# Editing a nanobody against an AlpA family regulator

The target, a bacterial AlpA family transcriptional regulator: MYLEENKTKEDYKRDLSNTKVLRMKELPDVVGAKSSTIYTWIREGKFPAPKKMQRISIWDKDVVENWVAEKLAS

The starting nanobody: QVKLQESGGGLVQPGESLTLSCAVSVRDFNFLSVGWYRQAPGKQREMVASIVTLFRTNYLDSVKGRFTVSRDNTKNTVKLQMNSLKPEDTAIYYCNAIRLDGDDLEHYWGQGTQVTVSS

In the starting model, the nanobody's CDR1 lies against the target's Gly32–Lys34 loop. CDR2 reaches from Tyr12 to Val31 and also touches Leu72, while CDR3 meets that same loop, Trp41, Lys71 and Leu72. Numbering runs sequentially along each chain, with no antibody scheme.

All structures and binding outcomes here are computed, and none has been measured. Each mutant is compared with the parent sequence, meaning the best design up to that point.

## L105F

Leu105, in the binder's CDR3, rests against the target's Lys71 and Leu72. With phenylalanine there, the mutant is predicted to bind more weakly. The model finds no reliable placement for it, so we can only guess that the rigid ring fits less well than leucine.

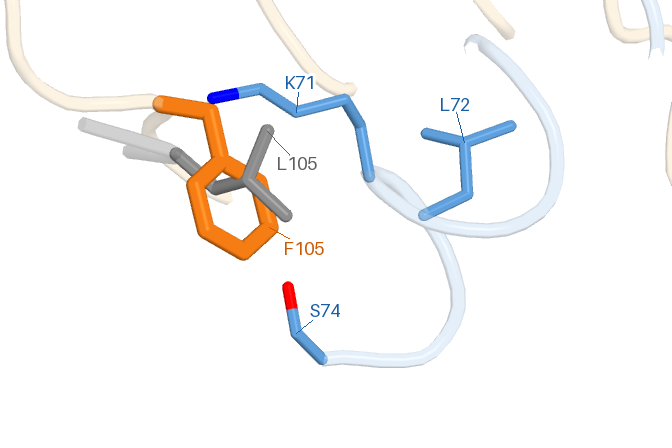
L105F beside the target's Lys71, Leu72 and Ser74, with the old side chain gray, the new one orange and target residues blue. In every panel, a dashed line is a polar contact in that particular model; some don't hold up in repeat predictions, and the text doesn't count them.

## T53S/D104Y/L105P/H107D

The binder's Thr53 touches the target's Val30 and Val31, and Leu105 touches Lys71 and Leu72. Asp104 and His107 have no lasting contact. Predicted affinity decreases sharply, and no convincing complex emerges. With four edits at once, the loss cannot be pinned on any one.

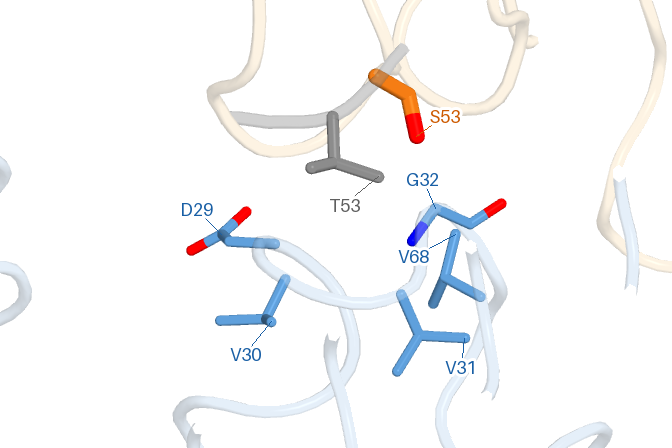
T53S, laid onto the parent's pose, near the target's Asp29–Gly32 and Val68.

## L100P

Leu100 of CDR3 sits against the target's Gly32 and Leu72. Proline here is computed to be highly unfavorable, and the binding mode becomes uncertain. Proline shortens the nonpolar side chain and restricts the backbone, and either could upset the loop.

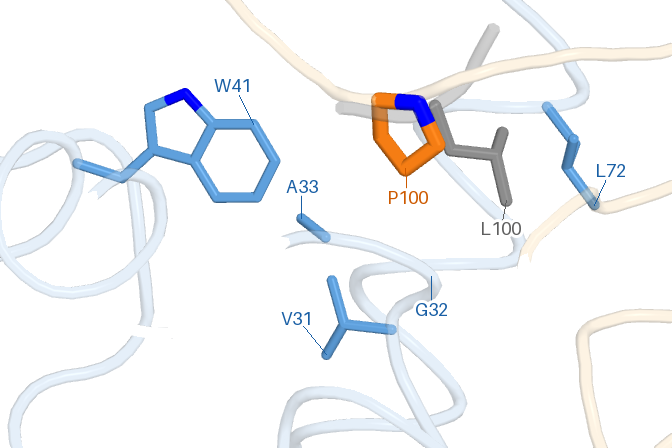
L100P with the target's Val31, Gly32, Ala33, Trp41 and Leu72.

## S33F/L54R/F55W/L105P

The binder's Ser33 makes no stable contact. Leu54 touches the target's Tyr12, Lys13 and Asp29; Phe55 touches Lys13, Leu16, Ser17 and Val30; and Leu105 touches Lys71 and Leu72. This mutant is predicted to bind more tightly and becomes the parent sequence.

Phe33 now covers a nonpolar patch formed by the target's Val31, Gly32, Val68 and Leu72. Trp55 keeps Leu16, Ser17 and Val30 and extends to Lys61 and Glu65. Arg54 only grazes Leu16 and Asp29, and Pro105 retains Lys71. The binder's Asp103 also no longer sits near the target's like-charged Glu44. The added aromatic packing is a plausible source of the gain, though this mutant cannot apportion credit.

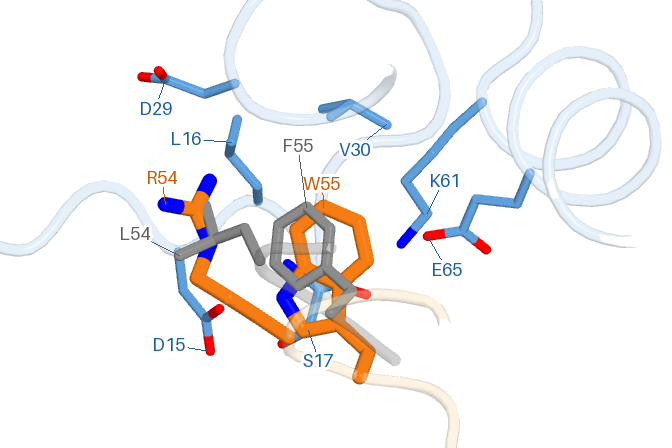
F55W and L54R among the target's Leu16, Ser17, Asp29, Val30, Lys61 and Glu65.

## F33S/L100M/G102W/H107A

In the parent sequence, Phe33 covers the nonpolar patch and Leu100 meets the target's Lys71 and Leu72. The Gly102 backbone hydrogen-bonds to Trp41, and His107 brushes Leu72. By the model, the mutant is much less likely to bind.

Ser33 hardly reaches Leu72, and Ala107 touches nothing consistently. Met100 contacts Gly32 and Leu72, and both it and Trp102 form backbone hydrogen bonds to Lys71. The binder's Thr53 gains hydrogen bonds too, while its Asp101 loses the one to Thr37. Uncovering the patch is a likely cost, although the edits are not separated.

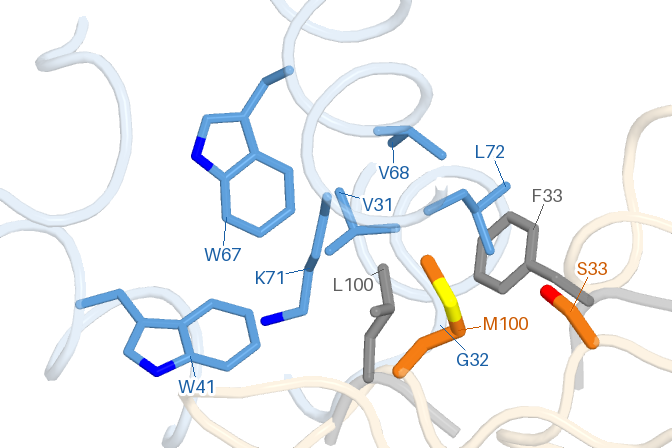
L100M and F33S near the target's Val31, Gly32, Val68, Lys71 and Leu72.

## F31I

Phe31 of CDR1 lies on the target's Gly32 and Ala33. Isoleucine lowers the predicted affinity. It keeps those neighbors and adds Pro28, and the binder's Asn30 gains a hydrogen bond to Asp29, but Trp55 loses touch with Glu65. The local contacts do not explain the decline.

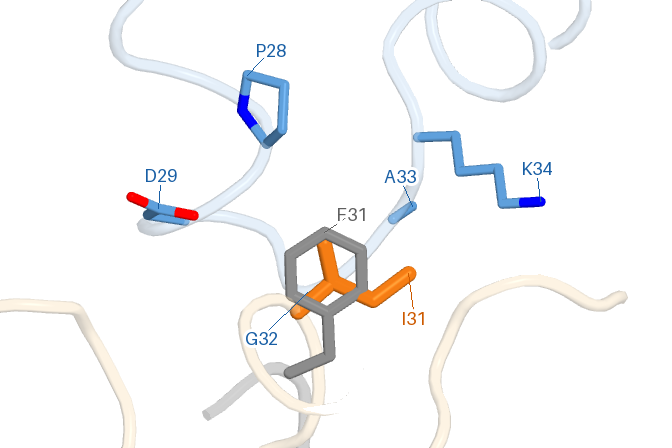
F31I against the target's Pro28, Asp29 and Gly32–Lys34.

## F31T/T53S/R54G/I98V

The binder's Phe31 rests on the target's Gly32 and Ala33, and Ile98 on Leu72. Thr53 skims Val30 and Glu65, while Arg54 skims Leu16 and Asp29. Shrinking all four is predicted to weaken binding greatly.

Thr31 and Gly54 make only glancing contact. Ser53 hydrogen-bonds to the Val30 backbone, and Val98 still reaches Leu72. Elsewhere, the binder's Val52 parts from Leu72 and Trp55 from Glu65. The combined loss of packing may outweigh the new bond.

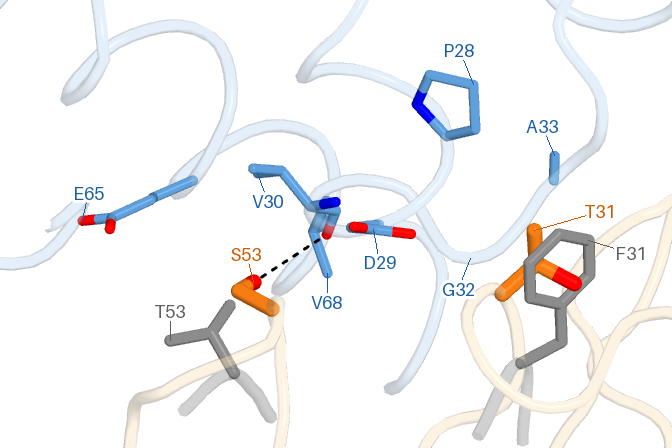
F31T and T53S near the target's Asp29, Val30, Gly32, Ala33 and Glu65.

## L100T

Threonine replaces the binder's Leu100, which leans on the target's Lys71 and Leu72. The edit is computed to be unfavorable. Thr100 hydrogen-bonds to the backbone at Val31 and Gly32, but leucine's packing is gone, as is the bond from the binder's Asp101 to Thr37. The polar contacts seem to be poor compensation.

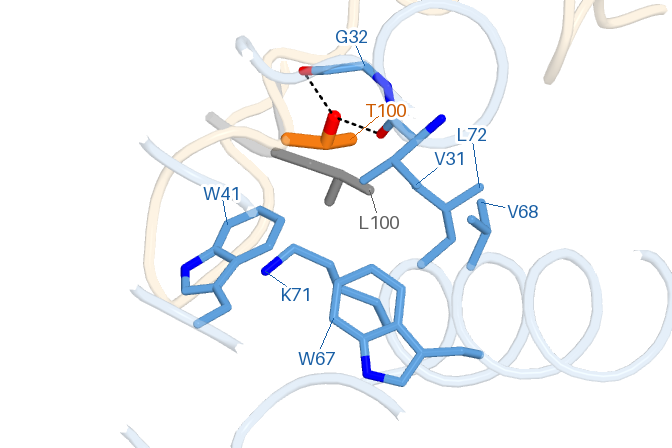
L100T with the target's Val31, Gly32, Trp41, Lys71 and Leu72.

## F33V

The binder's Phe33 spans the target's Val31, Gly32, Val68 and Leu72. With valine, predicted affinity falls steeply and the model cannot settle on a complex. Valine is nonpolar too, but probably too short to bridge this patch.

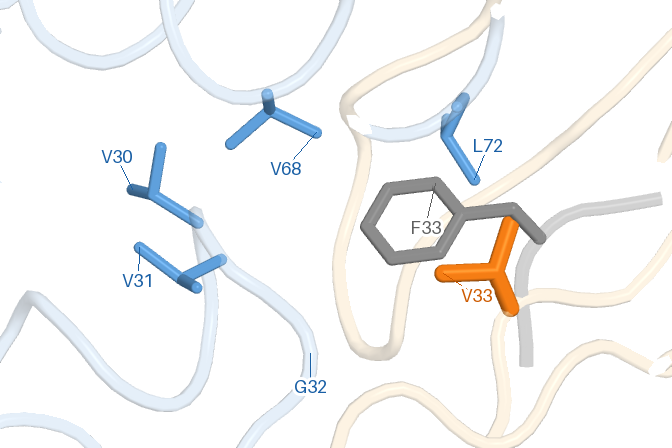
F33V facing the target's Val30–Gly32, Val68 and Leu72.

## T57E

Thr57 in CDR2 has no consistent contact with the target. The glutamate mutant is predicted to bind more tightly, and it takes over as the parent sequence. Glu57 makes no lasting contact either, though the binder's Thr53 now settles against the target's Glu65. Any effect is presumably indirect, and the contacts do not reveal how it works.

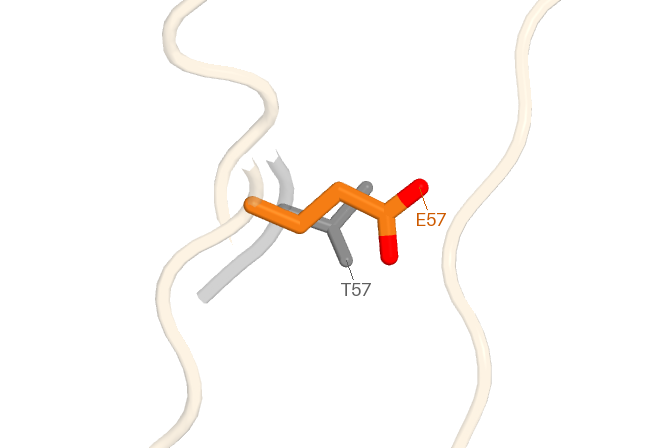
T57E, with no target residue close enough to be drawn.

## W55Q

The binder's Trp55 lies across the target's Val30, Lys61 and Glu65. Glutamine makes the mutant far less likely to bind, by the model. Gln55 holds no steady contact and the nanobody shifts, taking Val52 off the target's Ala69, Thr53 off Glu65, and Arg56 out of its hydrogen bond with Asn66. The broad indole ring appears to hold CDR2 in place.

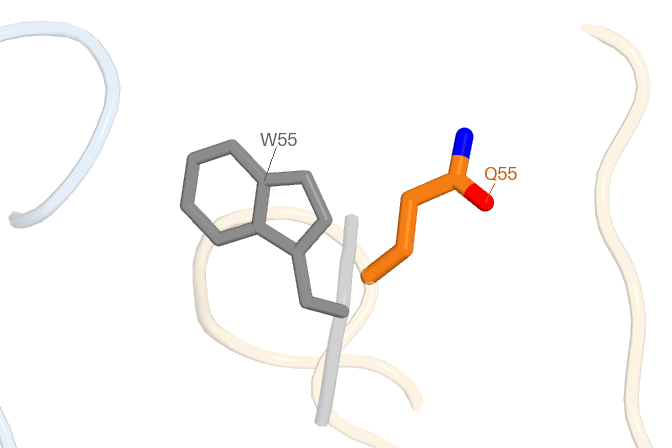
W55Q, with the parent laid onto the new pose and no target residue near enough to be drawn.

## R56Q

Arg56 of CDR2 forms a salt bridge with the target's Glu65 and a hydrogen bond with Asn66. Glutamine is computed to be strongly unfavorable. Gln56 engages neither residue, and the binder moves. Its Arg54 picks up a salt bridge to Asp29, but Val52, Thr53 and Leu100 give up Ala69, Glu65 and Lys71, respectively. A shorter, neutral side chain apparently cannot match arginine's reach and charge.

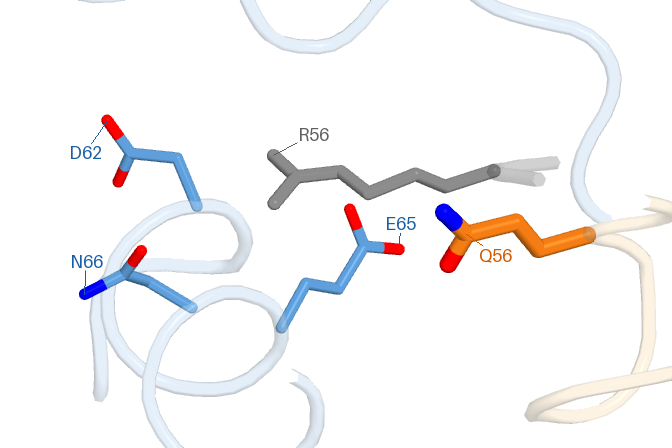
R56Q beside the target's Asp62, Glu65 and Asn66.

## W55F

This edit restores the starting phenylalanine where the binder's Trp55 meets the target's Val30, Lys61 and Glu65. Predicted affinity drops a long way. Phe55 touches Leu16, Val30 and Lys61 but misses Glu65, and its neighbors lose the same contacts as in W55Q. New salt bridges, from the binder's Arg54 to Asp29 and Asp103 to Lys46, do not make up for it. Aromatic character alone seems insufficient, so tryptophan's size probably matters.

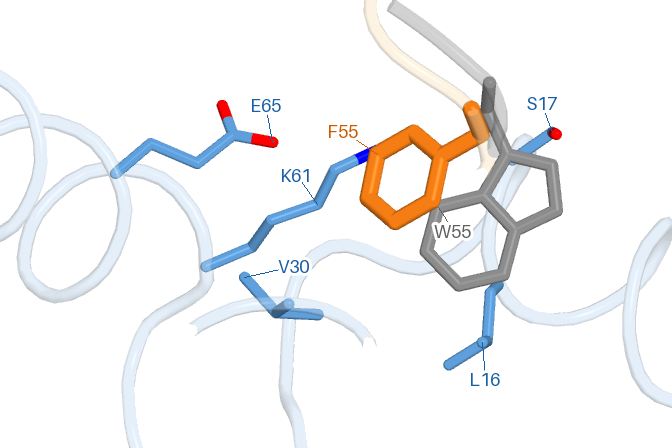
W55F, with the parent laid onto the new pose, near the target's Leu16, Val30, Lys61 and Glu65.

## F31G

In the current parent sequence, the binder's Phe31 touches the target's Pro28, Gly32, Ala33 and Lys34. Removing the side chain increases predicted affinity, and the edit is carried forward.

Gly31 only brushes Gly32, while the binder's Asp101 gains a hydrogen bond to the Lys34 backbone. Glycine may give CDR3 room to approach, or let CDR1 adopt a shape that side chains hinder. Since isoleucine did worse than phenylalanine, smaller is not automatically better here.

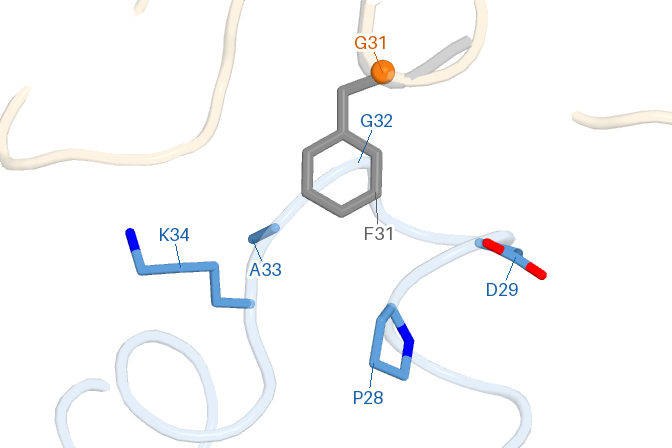
F31G next to the target's Pro28, Asp29 and Gly32–Lys34.

## F33I

Isoleucine takes the place of the binder's Phe33, over the target's Val31, Gly32, Val68 and Leu72. The mutant is predicted to bind much more weakly, with no dependable pose. Taken with F33V, this suggests that the patch suits a flat ring better than a branched aliphatic side chain.

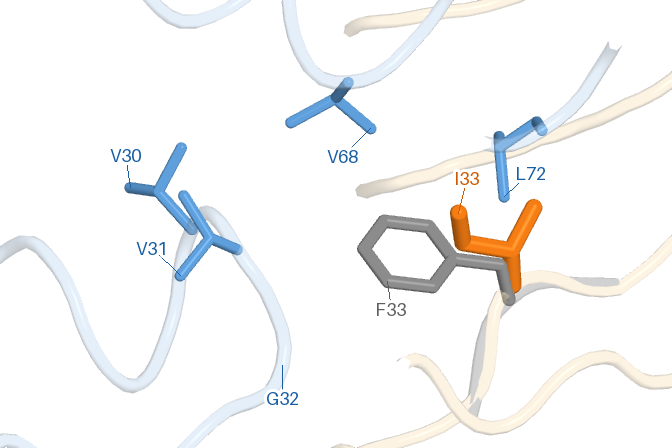
F33I, laid onto the parent's pose, by the target's Val30–Gly32, Val68 and Leu72.

## L100Y

The binder's Leu100, still against the target's Lys71 and Leu72, becomes tyrosine. The computed effect is very unfavorable, and the model cannot place the nanobody with any certainty. A long, rigid ring with a polar tip may not fit the space that leucine occupies.

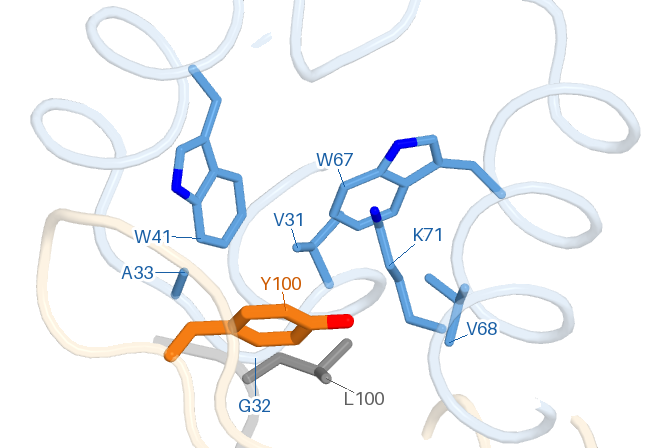
L100Y among the target's Val31–Ala33, Trp41, Trp67, Val68 and Lys71.

## T53R/W55Y/R56H/L100I

The binder's Thr53 now hydrogen-bonds to the target's Glu65, and Trp55 contacts Leu22, Val30 and Lys61. Arg56 holds Glu65 and Asn66, and Leu100 meets Lys71 and Leu72. Replacing all four leaves the mutant much less likely to bind in the model, which yields no trustworthy complex. That agrees with the single edits at 55, 56 and 100, but singles out no culprit.

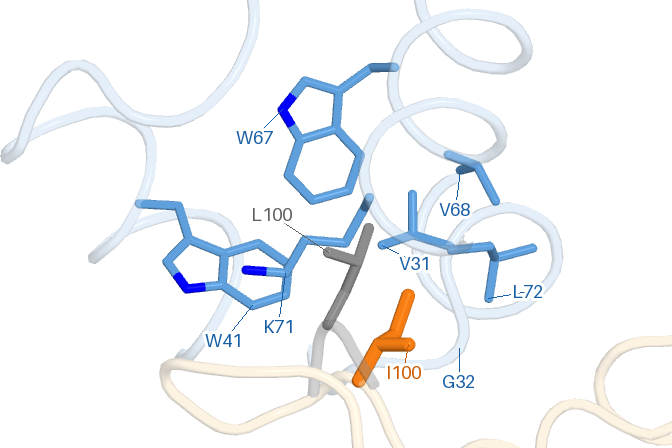
L100I near the target's Val31, Trp41, Trp67, Lys71 and Leu72.

## F33P/R56K/L100V/P105Y

The binder's Phe33 covers the nonpolar patch, Arg56 pairs with the target's Glu65 and Asn66, Leu100 meets Lys71 and Leu72, and Pro105 grazes Lys71 and Ser74. Predicted affinity decreases.

The nanobody repositions. Pro33 keeps only Val68 and Leu72, Lys56 touches Glu65 without a salt bridge, and Val100 moves to Ala33 and Trp41. Tyr105 lies against Trp41, Trp67 and Lys71 and hydrogen-bonds to the Val31 backbone. The binder's framework residues Tyr37 and Met47 reach Leu72, but Asp101 loses its bonds to Lys34 and Thr37. The new contacts may offset part of what is lost.

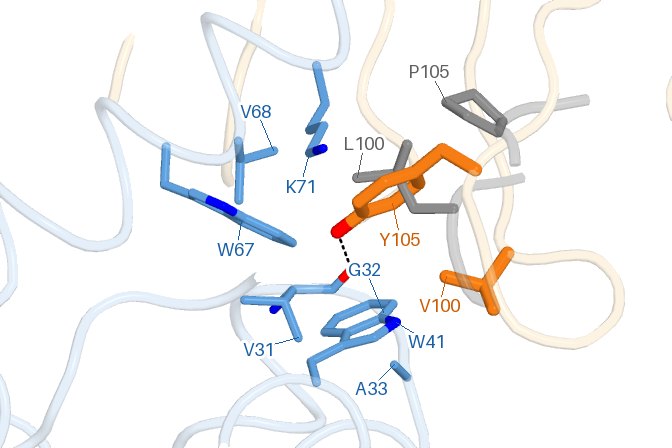
L100V and P105Y with the target's Val31, Ala33, Trp41, Trp67 and Lys71.

## V52Y

Val52 of CDR2 nestles against the target's Val68 and Ala69. Tyrosine is predicted to weaken binding considerably. It touches Val68 and Leu72, while the binder's Thr53 loses Glu65 and Arg56 loses its bond to Asn66. The larger ring probably pushes CDR2 away from this helix.

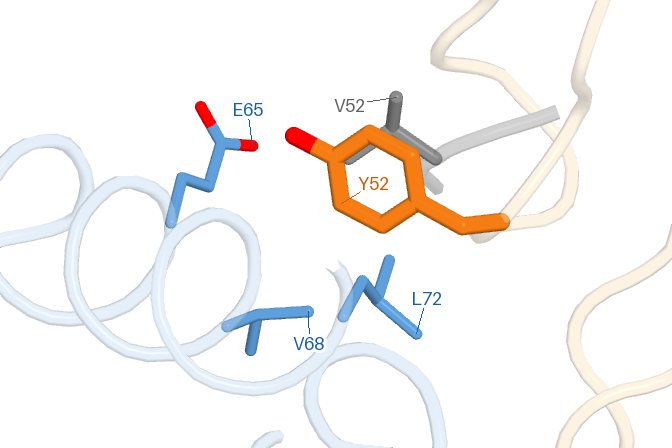
V52Y, with the parent laid onto the new pose, near the target's Glu65, Val68 and Leu72.

## What this target wants

The best design carries F31G/S33F/L54R/F55W/T57E/L105P. Its modelled interface is confident, and it is predicted to bind far more tightly than the starting nanobody.

Its sequence: QVKLQESGGGLVQPGESLTLSCAVSVRDFNGLFVGWYRQAPGKQREMVASIVTRWRENYLDSVKGRFTVSRDNTKNTVKLQMNSLKPEDTAIYYCNAIRLDGDDPEHYWGQGTQVTVSS

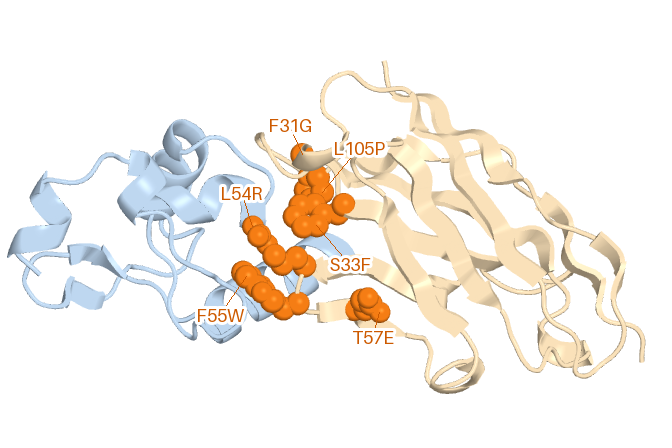
The final complex, with the target pale blue, the binder pale orange and side chains that differ from the start as orange spheres.

The predictions favor two aromatic anchors on the binder: Phe33 over the target's Val31, Gly32, Val68 and Leu72, and Trp55 against Leu22, Val30 and Lys61. Beside them, Arg56 supplies a long, positive side chain for Glu65 and Asn66, with Thr53 also bonding to Glu65. A compact Val52 suits Val68 and Ala69.

In CDR3, the model prefers leucine at 100, against the target's Lys71 and Leu72. Ile98 also packs on Leu72 and Asp101 hydrogen-bonds to Thr37 and the Lys34 backbone, though neither was edited alone. Glycine at 31 and glutamate at 57 are favored despite little or no direct contact.

The predictions argue against shrinking either aromatic anchor, neutralizing position 56, adding bulk at 52, or putting proline, threonine or tyrosine at 100. New hydrogen bonds and salt bridges elsewhere do not rescue the mutants that give up these central contacts.